Side-chain replacements in a minibinder designed against holo-[acyl-carrier-protein] synthase

Target sequence: MIFNIGIDVVEVDRFKDMKRFDEFLKRVFTSCELEYIKQKRYNPETIAGYFAAKEAVAKALSTGVVFCFKDIEIQKGKTGCPMVKLYNRAEALCFELGIKNIVVSISHQKSVAVAVAIAEK

Starting binder sequence: GRRLSEEDEELVRELVEELRSFSPEARRAVLRRIRRYVEALERGGEQAAYGFFFNVFSSRLSRAARSFYYAAMVLSPEVLRELIERAERLQ

This is the structural model for those sequences.
Amino acid sequence: MIFNIGIDVVEVDRFKDMKRFDEFLKRVFTSCELEYIKQKRYNPETIAGYFAAKEAVAKALSTGVVFCFKDIEIQKGKTGCPMVKLYNRAEALCFELGIKNIVVSISHQKSVAVAVAIAEK
Amino acid sequence: GRRLSEEDEELVRELVEELRSFSPEARRAVLRRIRRYVEALERGGEQAAYGFFFNVFSSRLSRAARSFYYAAMVLSPEVLRELIERAERLQ
Repeated sequence: MIFNIGIDVVEVDRFKDMKRFDEFLKRVFTSCELEYIKQKRYNPETIAGYFAAKEAVAKALSTGVVFCFKDIEIQKGKTGCPMVKLYNRAEALCFELGIKNIVVSISHQKSVAVAVAIAEK
Repeated sequence: GRRLSEEDEELVRELVEELRSFSPEARRAVLRRIRRYVEALERGGEQAAYGFFFNVFSSRLSRAARSFYYAAMVLSPEVLRELIERAERLQ
């Protein structure tokens, strides 16, 4: 059963000329995500996709509860597809709402990254 | 005036210049949200900053306003207050 859907669209160019880029990345992304972003040589498409995915998940969980950017972690699964790991308030919220799974999909088309997240009960 | 690091001064100067290109109404809306963000950080730290995140991305913001917020997020509350003061003189 679908609890909710979140969709987000992010322009890739946003991450090409950002001032104090490293500080932004450290504020938004977990250590695991940063390691992957570094492996991809800070590819703006990768960063935009992960950022869009985190925002999409947040929208799918948005019930007025406040949680941090880092409470939502995008991981690379065995098949290379993105997976979602939740921590702290985001994890607790899923338990309270009976959400058993969150799936996410990320796509890039030139200057834009789009992500969709589906929260399942 | 308030003394800023060279890096903070440069970014604040650039962000004020970006706000100059906004309509007066858009500039006021952006500054109001930045003020809320600063107040949230001073009151509640990282948890309150995520509250600002929801306000920014669940509201009807232009692409330019979202880009501005992303750039401003690295600044401390003290520096953001200086940004607000300078930007309010554009009125």

The site on the target, holo-[acyl-carrier-protein] synthase from Caldicellulosiruptor bescii, combined a nonpolar surface with charged borders. Target F24, V28, F51, A58 and the stretch from V65 to F69 formed the nonpolar part. Around it lay the basic R14, K19, R20 and R27 and the acidic E11, D13, E23 and E55. The 91-residue binder met the target through helices 1, 3 and 4 and the loop after helix 4.

All structures and binding outcomes described here were predicted by computation, and none was measured. Each step was made from, and compared with, the best design up to that point, called the parent.

Step 1 introduced L11Y in helix 1 and Y50M in helix 3, and the design ranked higher. Y11 kept the leucine's contact with target K19 and also reached R20, which formed a salt bridge with binder E7. M50 lay against target C68 and F69, as the tyrosine had. A broad ring may suit the long stems of lysine and arginine, and flexible methionine may adapt well to the nonpolar surface, but their effects were not separated. Both were carried forward.

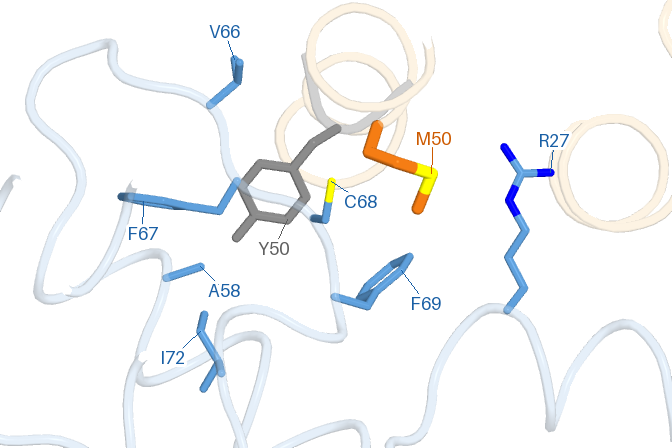
Y50M near target F67, C68 and F69, with the old side chain in gray, the new one in orange and target residues in blue. Throughout, dashed lines are the polar contacts of just the one model drawn; a bond that most other predictions lack is treated as absent in the text.

In step 2, Q47S in helix 3 and M73F in helix 4 lowered computed binding. Q47 had rested on target C68 and R89, whereas the shorter serine only grazed V66 to C68. F73 retained target F24 and F69 and leaned on R27, but binder Y70 lost target M18, K19 and F24. The new ring may have crowded its neighbor. The parent was kept.

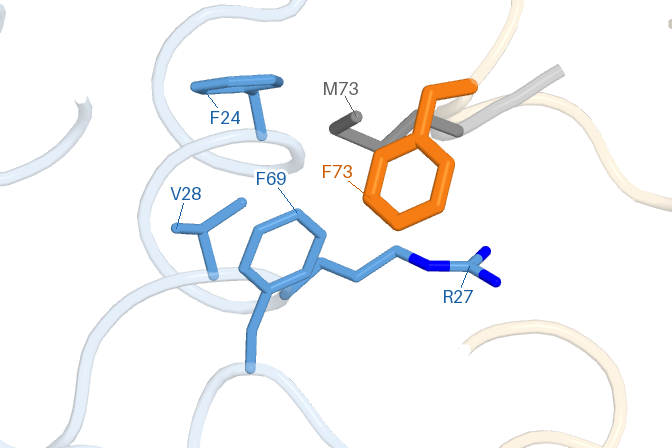
M73F among target F24, R27, V28 and F69.

Step 3 paired R66K with Y70R, both in helix 4, and was predicted to bind far worse. In the parent, R66 formed a salt bridge with target E11, while Y70 contacted target M18 and F24 and hydrogen-bonded to the K19 backbone. The variant could not be placed reliably and was dropped. One possible cause was the positive charge introduced where a ring had met nonpolar side chains.

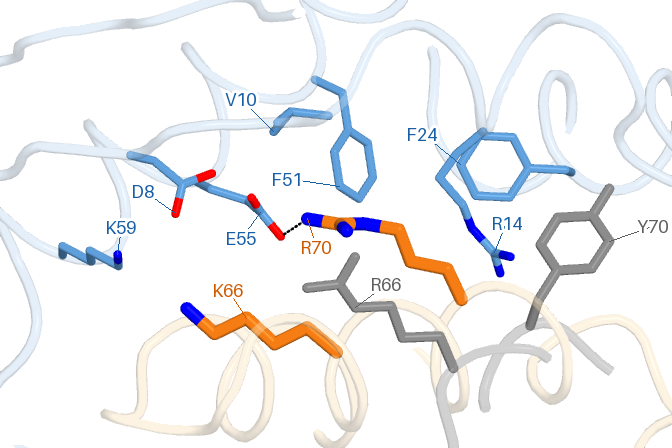
Y70R and R66K, with target R14, F24, F51 and E55.

With A49F in helix 3 and M73S in helix 4, computed binding went up in step 4. A49 had made no consistent contact, but F49 reached target F24, R27, V28 and F69. S73 gave up the methionine's packing against target F24 and F69. The binder shifted, bringing its F53 onto target F24. Helix 3 appeared to take over this patch, perhaps helped by the room that serine left. Both replacements entered the parent.

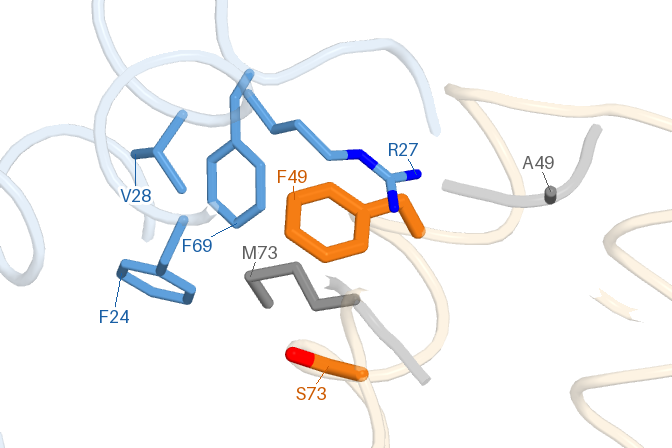
M73S and A49F beside target F24, R27, V28 and F69.

Step 5, Y37S in helix 2 with L75F in the loop after helix 4, ranked far lower and was discarded. Y37 had only brushed target R27, and L75 target R20, yet the variant yielded no dependable binding arrangement. Those faint contacts did not explain the result.

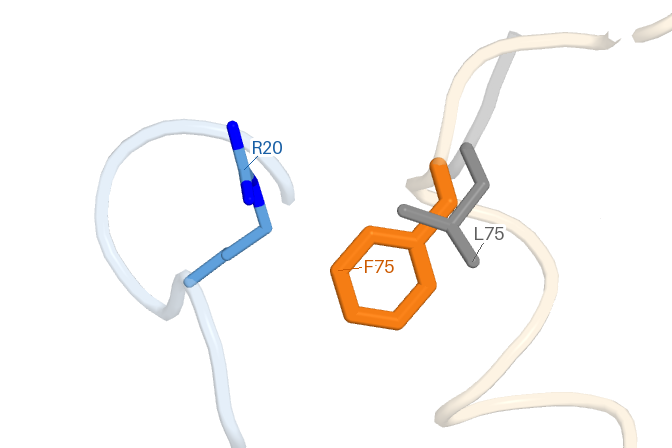
L75F near target R20.

The loop replacement F57Q and the helix 4 replacement R66K gave worse predicted binding in step 6. F57 had lain against target V10, F51 and E55. Glutamine instead hydrogen-bonded to target D8, R14, E55 and the V9 backbone. K66 lost the salt bridge to target E11, and binder Y70 left target F24 and F51. The new hydrogen bonds, which compete with bonds to water, apparently did not repay these losses. Neither replacement was retained.

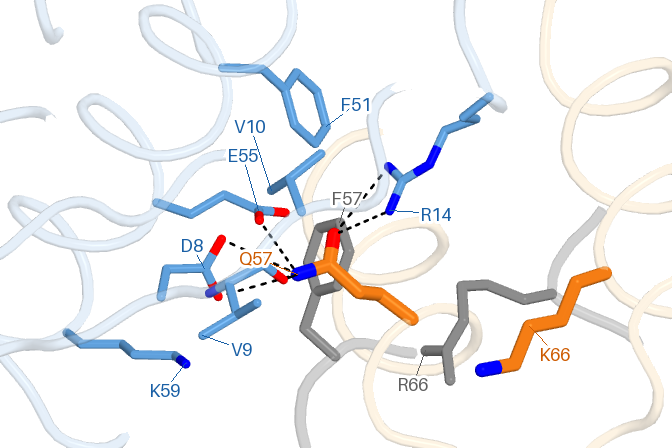
F57Q and R66K, with target D8, V9, R14, F51 and E55.

Step 7 combined Q47P in helix 3 with S67D in helix 4 and ranked far higher. Where Q47 had contacted target V66, proline extended the contact to F67 and C68. S67 had scarcely reached target R14, whereas aspartate formed a salt bridge with it. Binder E18 also paired with target K19, and binder M50 reached target A58. A compact, rigid ring on a nonpolar loop and an acid facing arginine were both plausible contributors, and the two were carried forward together.

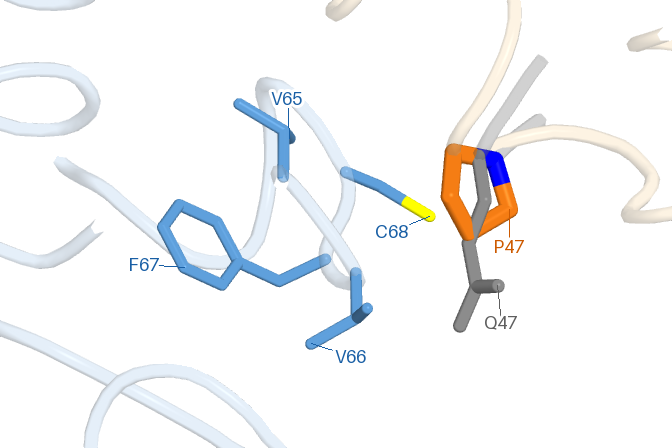
Q47P beside target V65, V66, F67 and C68.

In step 8, Y70Q in helix 4 and L75Q in the following loop sent computed binding sharply down. Y70 had nestled among target R14, M18, F24 and F51, while glutamine offered only a hydrogen bond to R14. Binder position 75 remained at the fringe of the interface. Loss of the aromatic packing was the likelier cause, although binder Y11 and M50 also lost contacts. The parent stood.

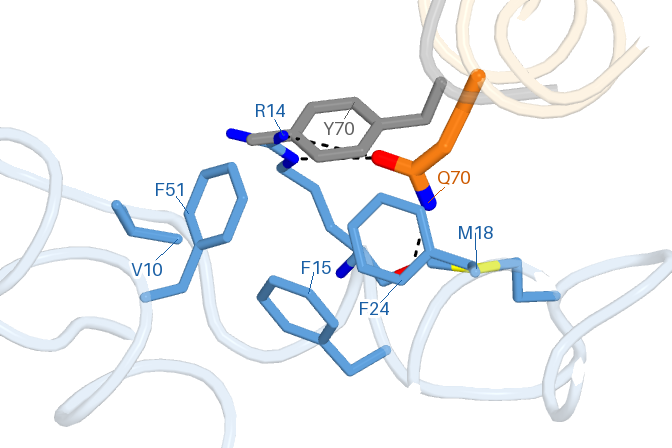
Y70Q among target R14, M18, F24 and F51.

Step 9 placed P47E and G51A in helix 3, and the variant was predicted to bind much worse. E47 met the same target residues as proline, V66 to C68, and A51 lost the glycine's marginal contact with target V65. Binder M50 withdrew from target A58 and I72. A charge against the nonpolar loop, or an added methyl beside M50, may have disturbed the fit. Both were set aside.

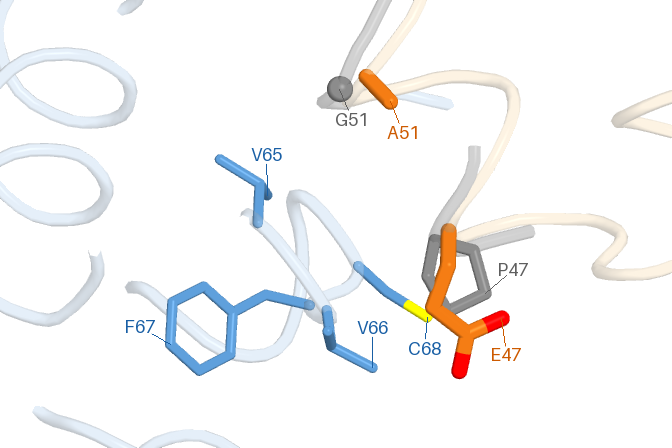
P47E and G51A along target V65 to C68.

F49A in helix 3 and R63K in helix 4 ranked far lower in step 10 and were not kept. F49 had contacted target F24, R27, V28 and F69, and R63 had formed a salt bridge with target D13. No trustworthy complex emerged for the variant. Because lysine preserved the charge while alanine removed a whole ring, F49A was the stronger suspect.

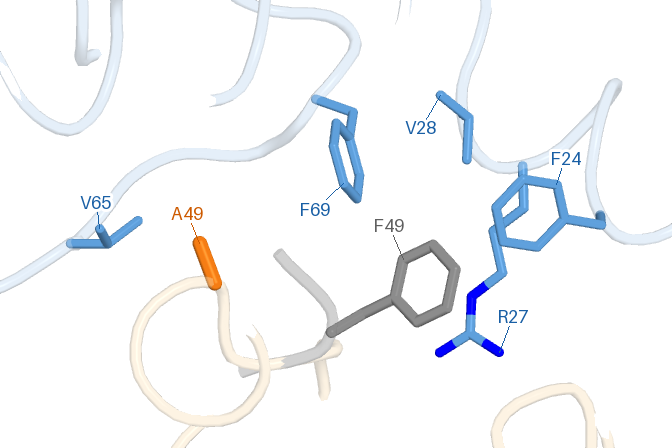
F49A near target F24, R27, V28 and F69, with the variant laid onto the parent's pose.

Step 11 made Y70W and S73Y in helix 4, and computed binding fell steeply. W70 kept the tyrosine's partners and added target F15. Y73 kept the serine's backbone hydrogen bond to target R27 and added F24, F51 and F69. However, the binder moved, separating its E18 from target K19 and its P47 from target V66. The larger rings probably gained local contact at the expense of the overall fit, and neither was adopted.

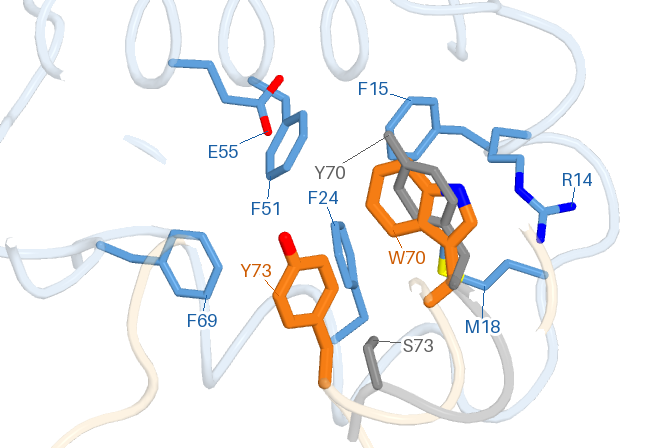
Y70W and S73Y, with target F15, M18, F24, F51 and F69.

Step 12, D67N in helix 4 with V74F in the following loop, was predicted to bind worse. Neutral asparagine lost the salt bridge to target R14. F74 touched target R20, E23 and F24, as valine had, but lacked its backbone hydrogen bond to R27. The binder shifted, and helix 1 lost its salt bridges to target K19 and R20. The missing charge, the added bulk or both could have been responsible. The parent was unchanged.

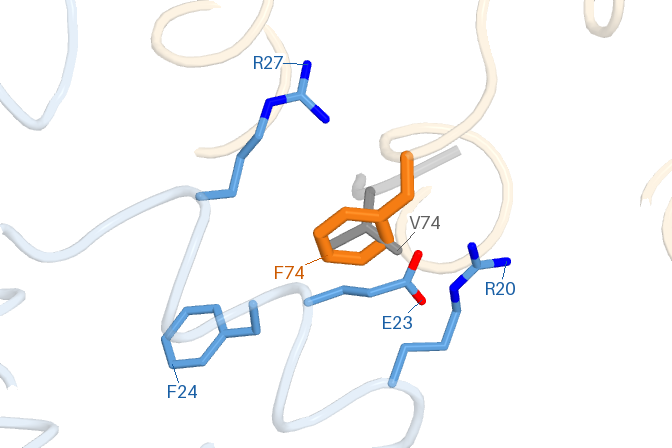
V74F beside target R20, E23, F24 and R27.

In step 13, F54P in helix 3 accompanied D67N, and the design ranked lower. F54 had covered target E55, A58, K59 and V65, whereas proline made no lasting contact. N67 held target R14 by a hydrogen bond in place of the salt bridge. The binder moved, and its E46 parted from target R27. Proline lacks a backbone amide hydrogen and may also have distorted the helix here. The pair was dropped.

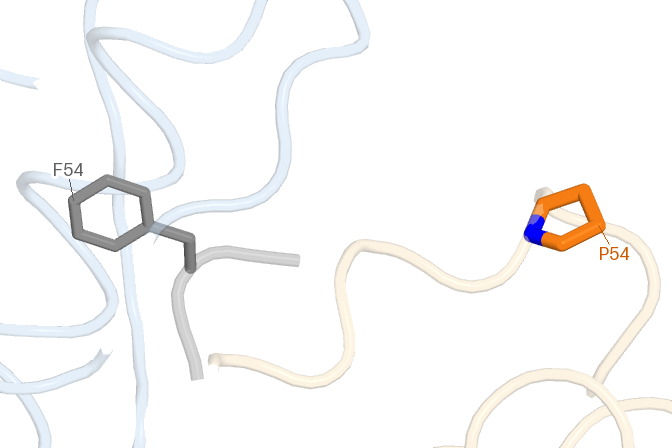
F54P, with the parent laid onto the new pose and no target residue close enough to be drawn.

The helix 3 replacements M50W and F54K greatly reduced computed binding in step 14. M50 had sat among target K54, A58, V65, F67, C68, F69 and I72. Tryptophan kept most of these, losing V65 and adding a hydrogen bond to E55. The lysine at binder position 54 retained only target E55, and binder R63 lost target E11 and D13. Lysine was probably a poor match for the nonpolar surface, and tryptophan may have been too bulky. Neither was kept.

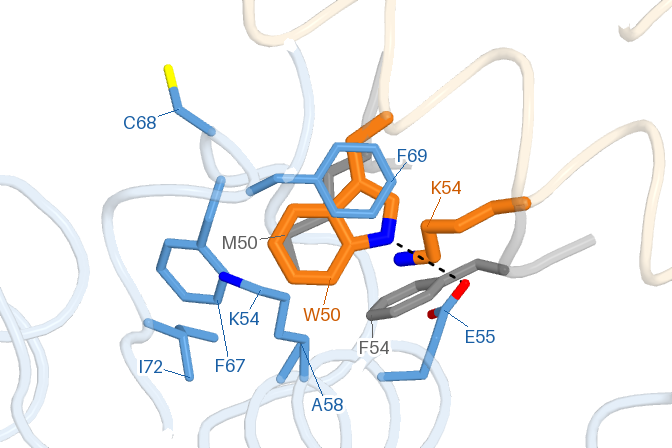
M50W and F54K, with target K54, E55, A58, F69 and I72.

Step 15 introduced F53N and F54V in helix 3 and ranked much lower. F53 had lain against target F24, F51 and F69, but asparagine merely skimmed T63 and V65. V54 held none of the former ring's contacts. The binder shifted and lost salt bridges to target K19 and R27, suggesting that the adjacent rings had together helped to seat helix 3. The parent was retained.

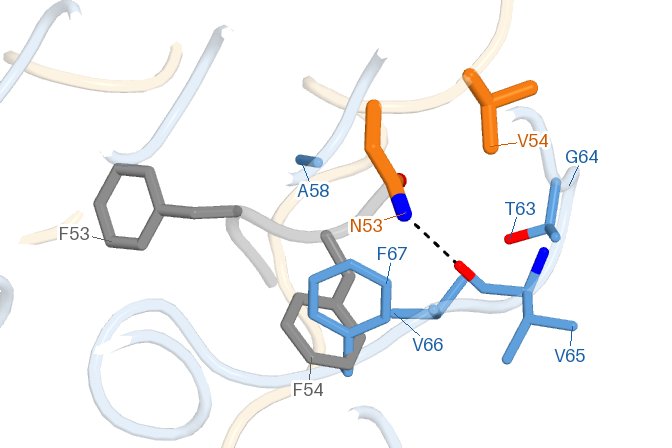
F53N and F54V near target A58, T63 and V65, with the parent laid onto the new pose.

F49Y in helix 3 and the loop replacement V74K were predicted to bind far worse in step 16, and were discarded. The variant's position on the target was too uncertain to assign contacts. In the parent, F49 occupied the patch around target F24, V28 and F69, and V74 lay by target R20 and R27. Burial of a hydroxyl, or repulsion between lysine and those arginines, could account for the drop.

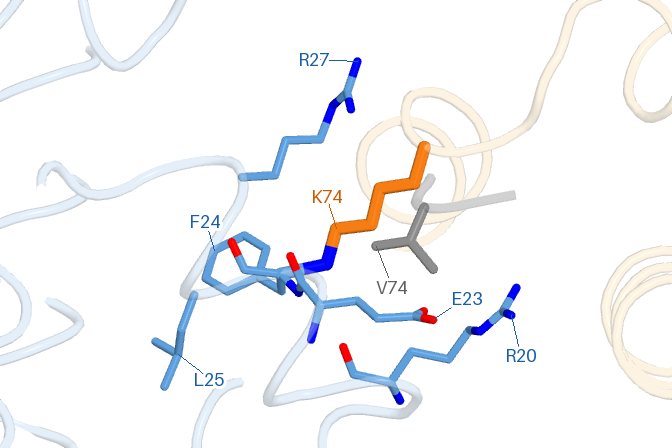
V74K near target R20, E23, F24 and R27.

The best design overall came from step 7. It carried L11Y, Q47P, A49F, Y50M, S67D and M73S, ranked far higher than the starting design, and had a confidently predicted interface.

Final binder sequence: GRRLSEEDEEYVRELVEELRSFSPEARRAVLRRIRRYVEALERGGEPAFMGFFFNVFSSRLSRAARDFYYAASVLSPEVLRELIERAERLQ

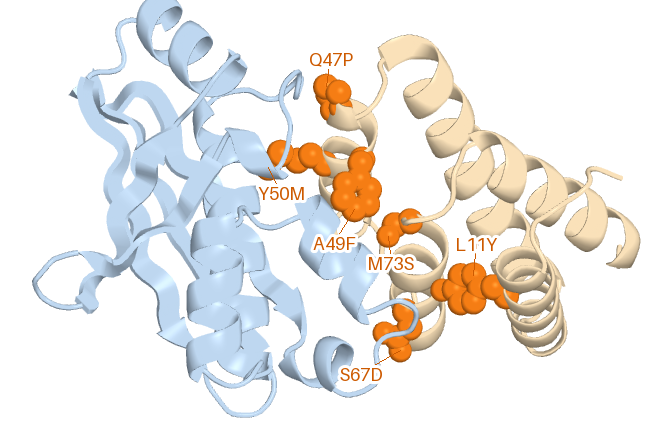
The whole final complex, with the target in pale blue, the binder in pale orange and side chains that differ from the start as orange spheres.

Against this target, the predictions favored a nonpolar face on binder helix 3. Phenylalanines at binder positions 49 and 53 covered target F24 and F69, and another at 54 covered target A58 and V65. A flexible methionine at binder position 50 and a compact proline at 47 fitted along target F67 and C68. Beside this face, the favored binder had tyrosine at 70, a small residue at 73 and valine at 74. Complementary charges lined the border: binder D8, E18, E46 and D67 faced target R20, K19, R27 and R14, respectively, and binder R63 and R66 faced target D13 and E11. Binder Y11 added an aromatic surface against target K19 and R20.

Because replacements came in pairs, preferences at single positions remained inferences. The predictions disfavored designs that exchanged the interface rings for small, polar or charged side chains, removed the acid at binder position 67, or put a charge at 47 or 74. They also disfavored designs with tryptophan at 50 or 70 or an aromatic ring at 73 or 74, even where the larger side chain made new contacts of its own.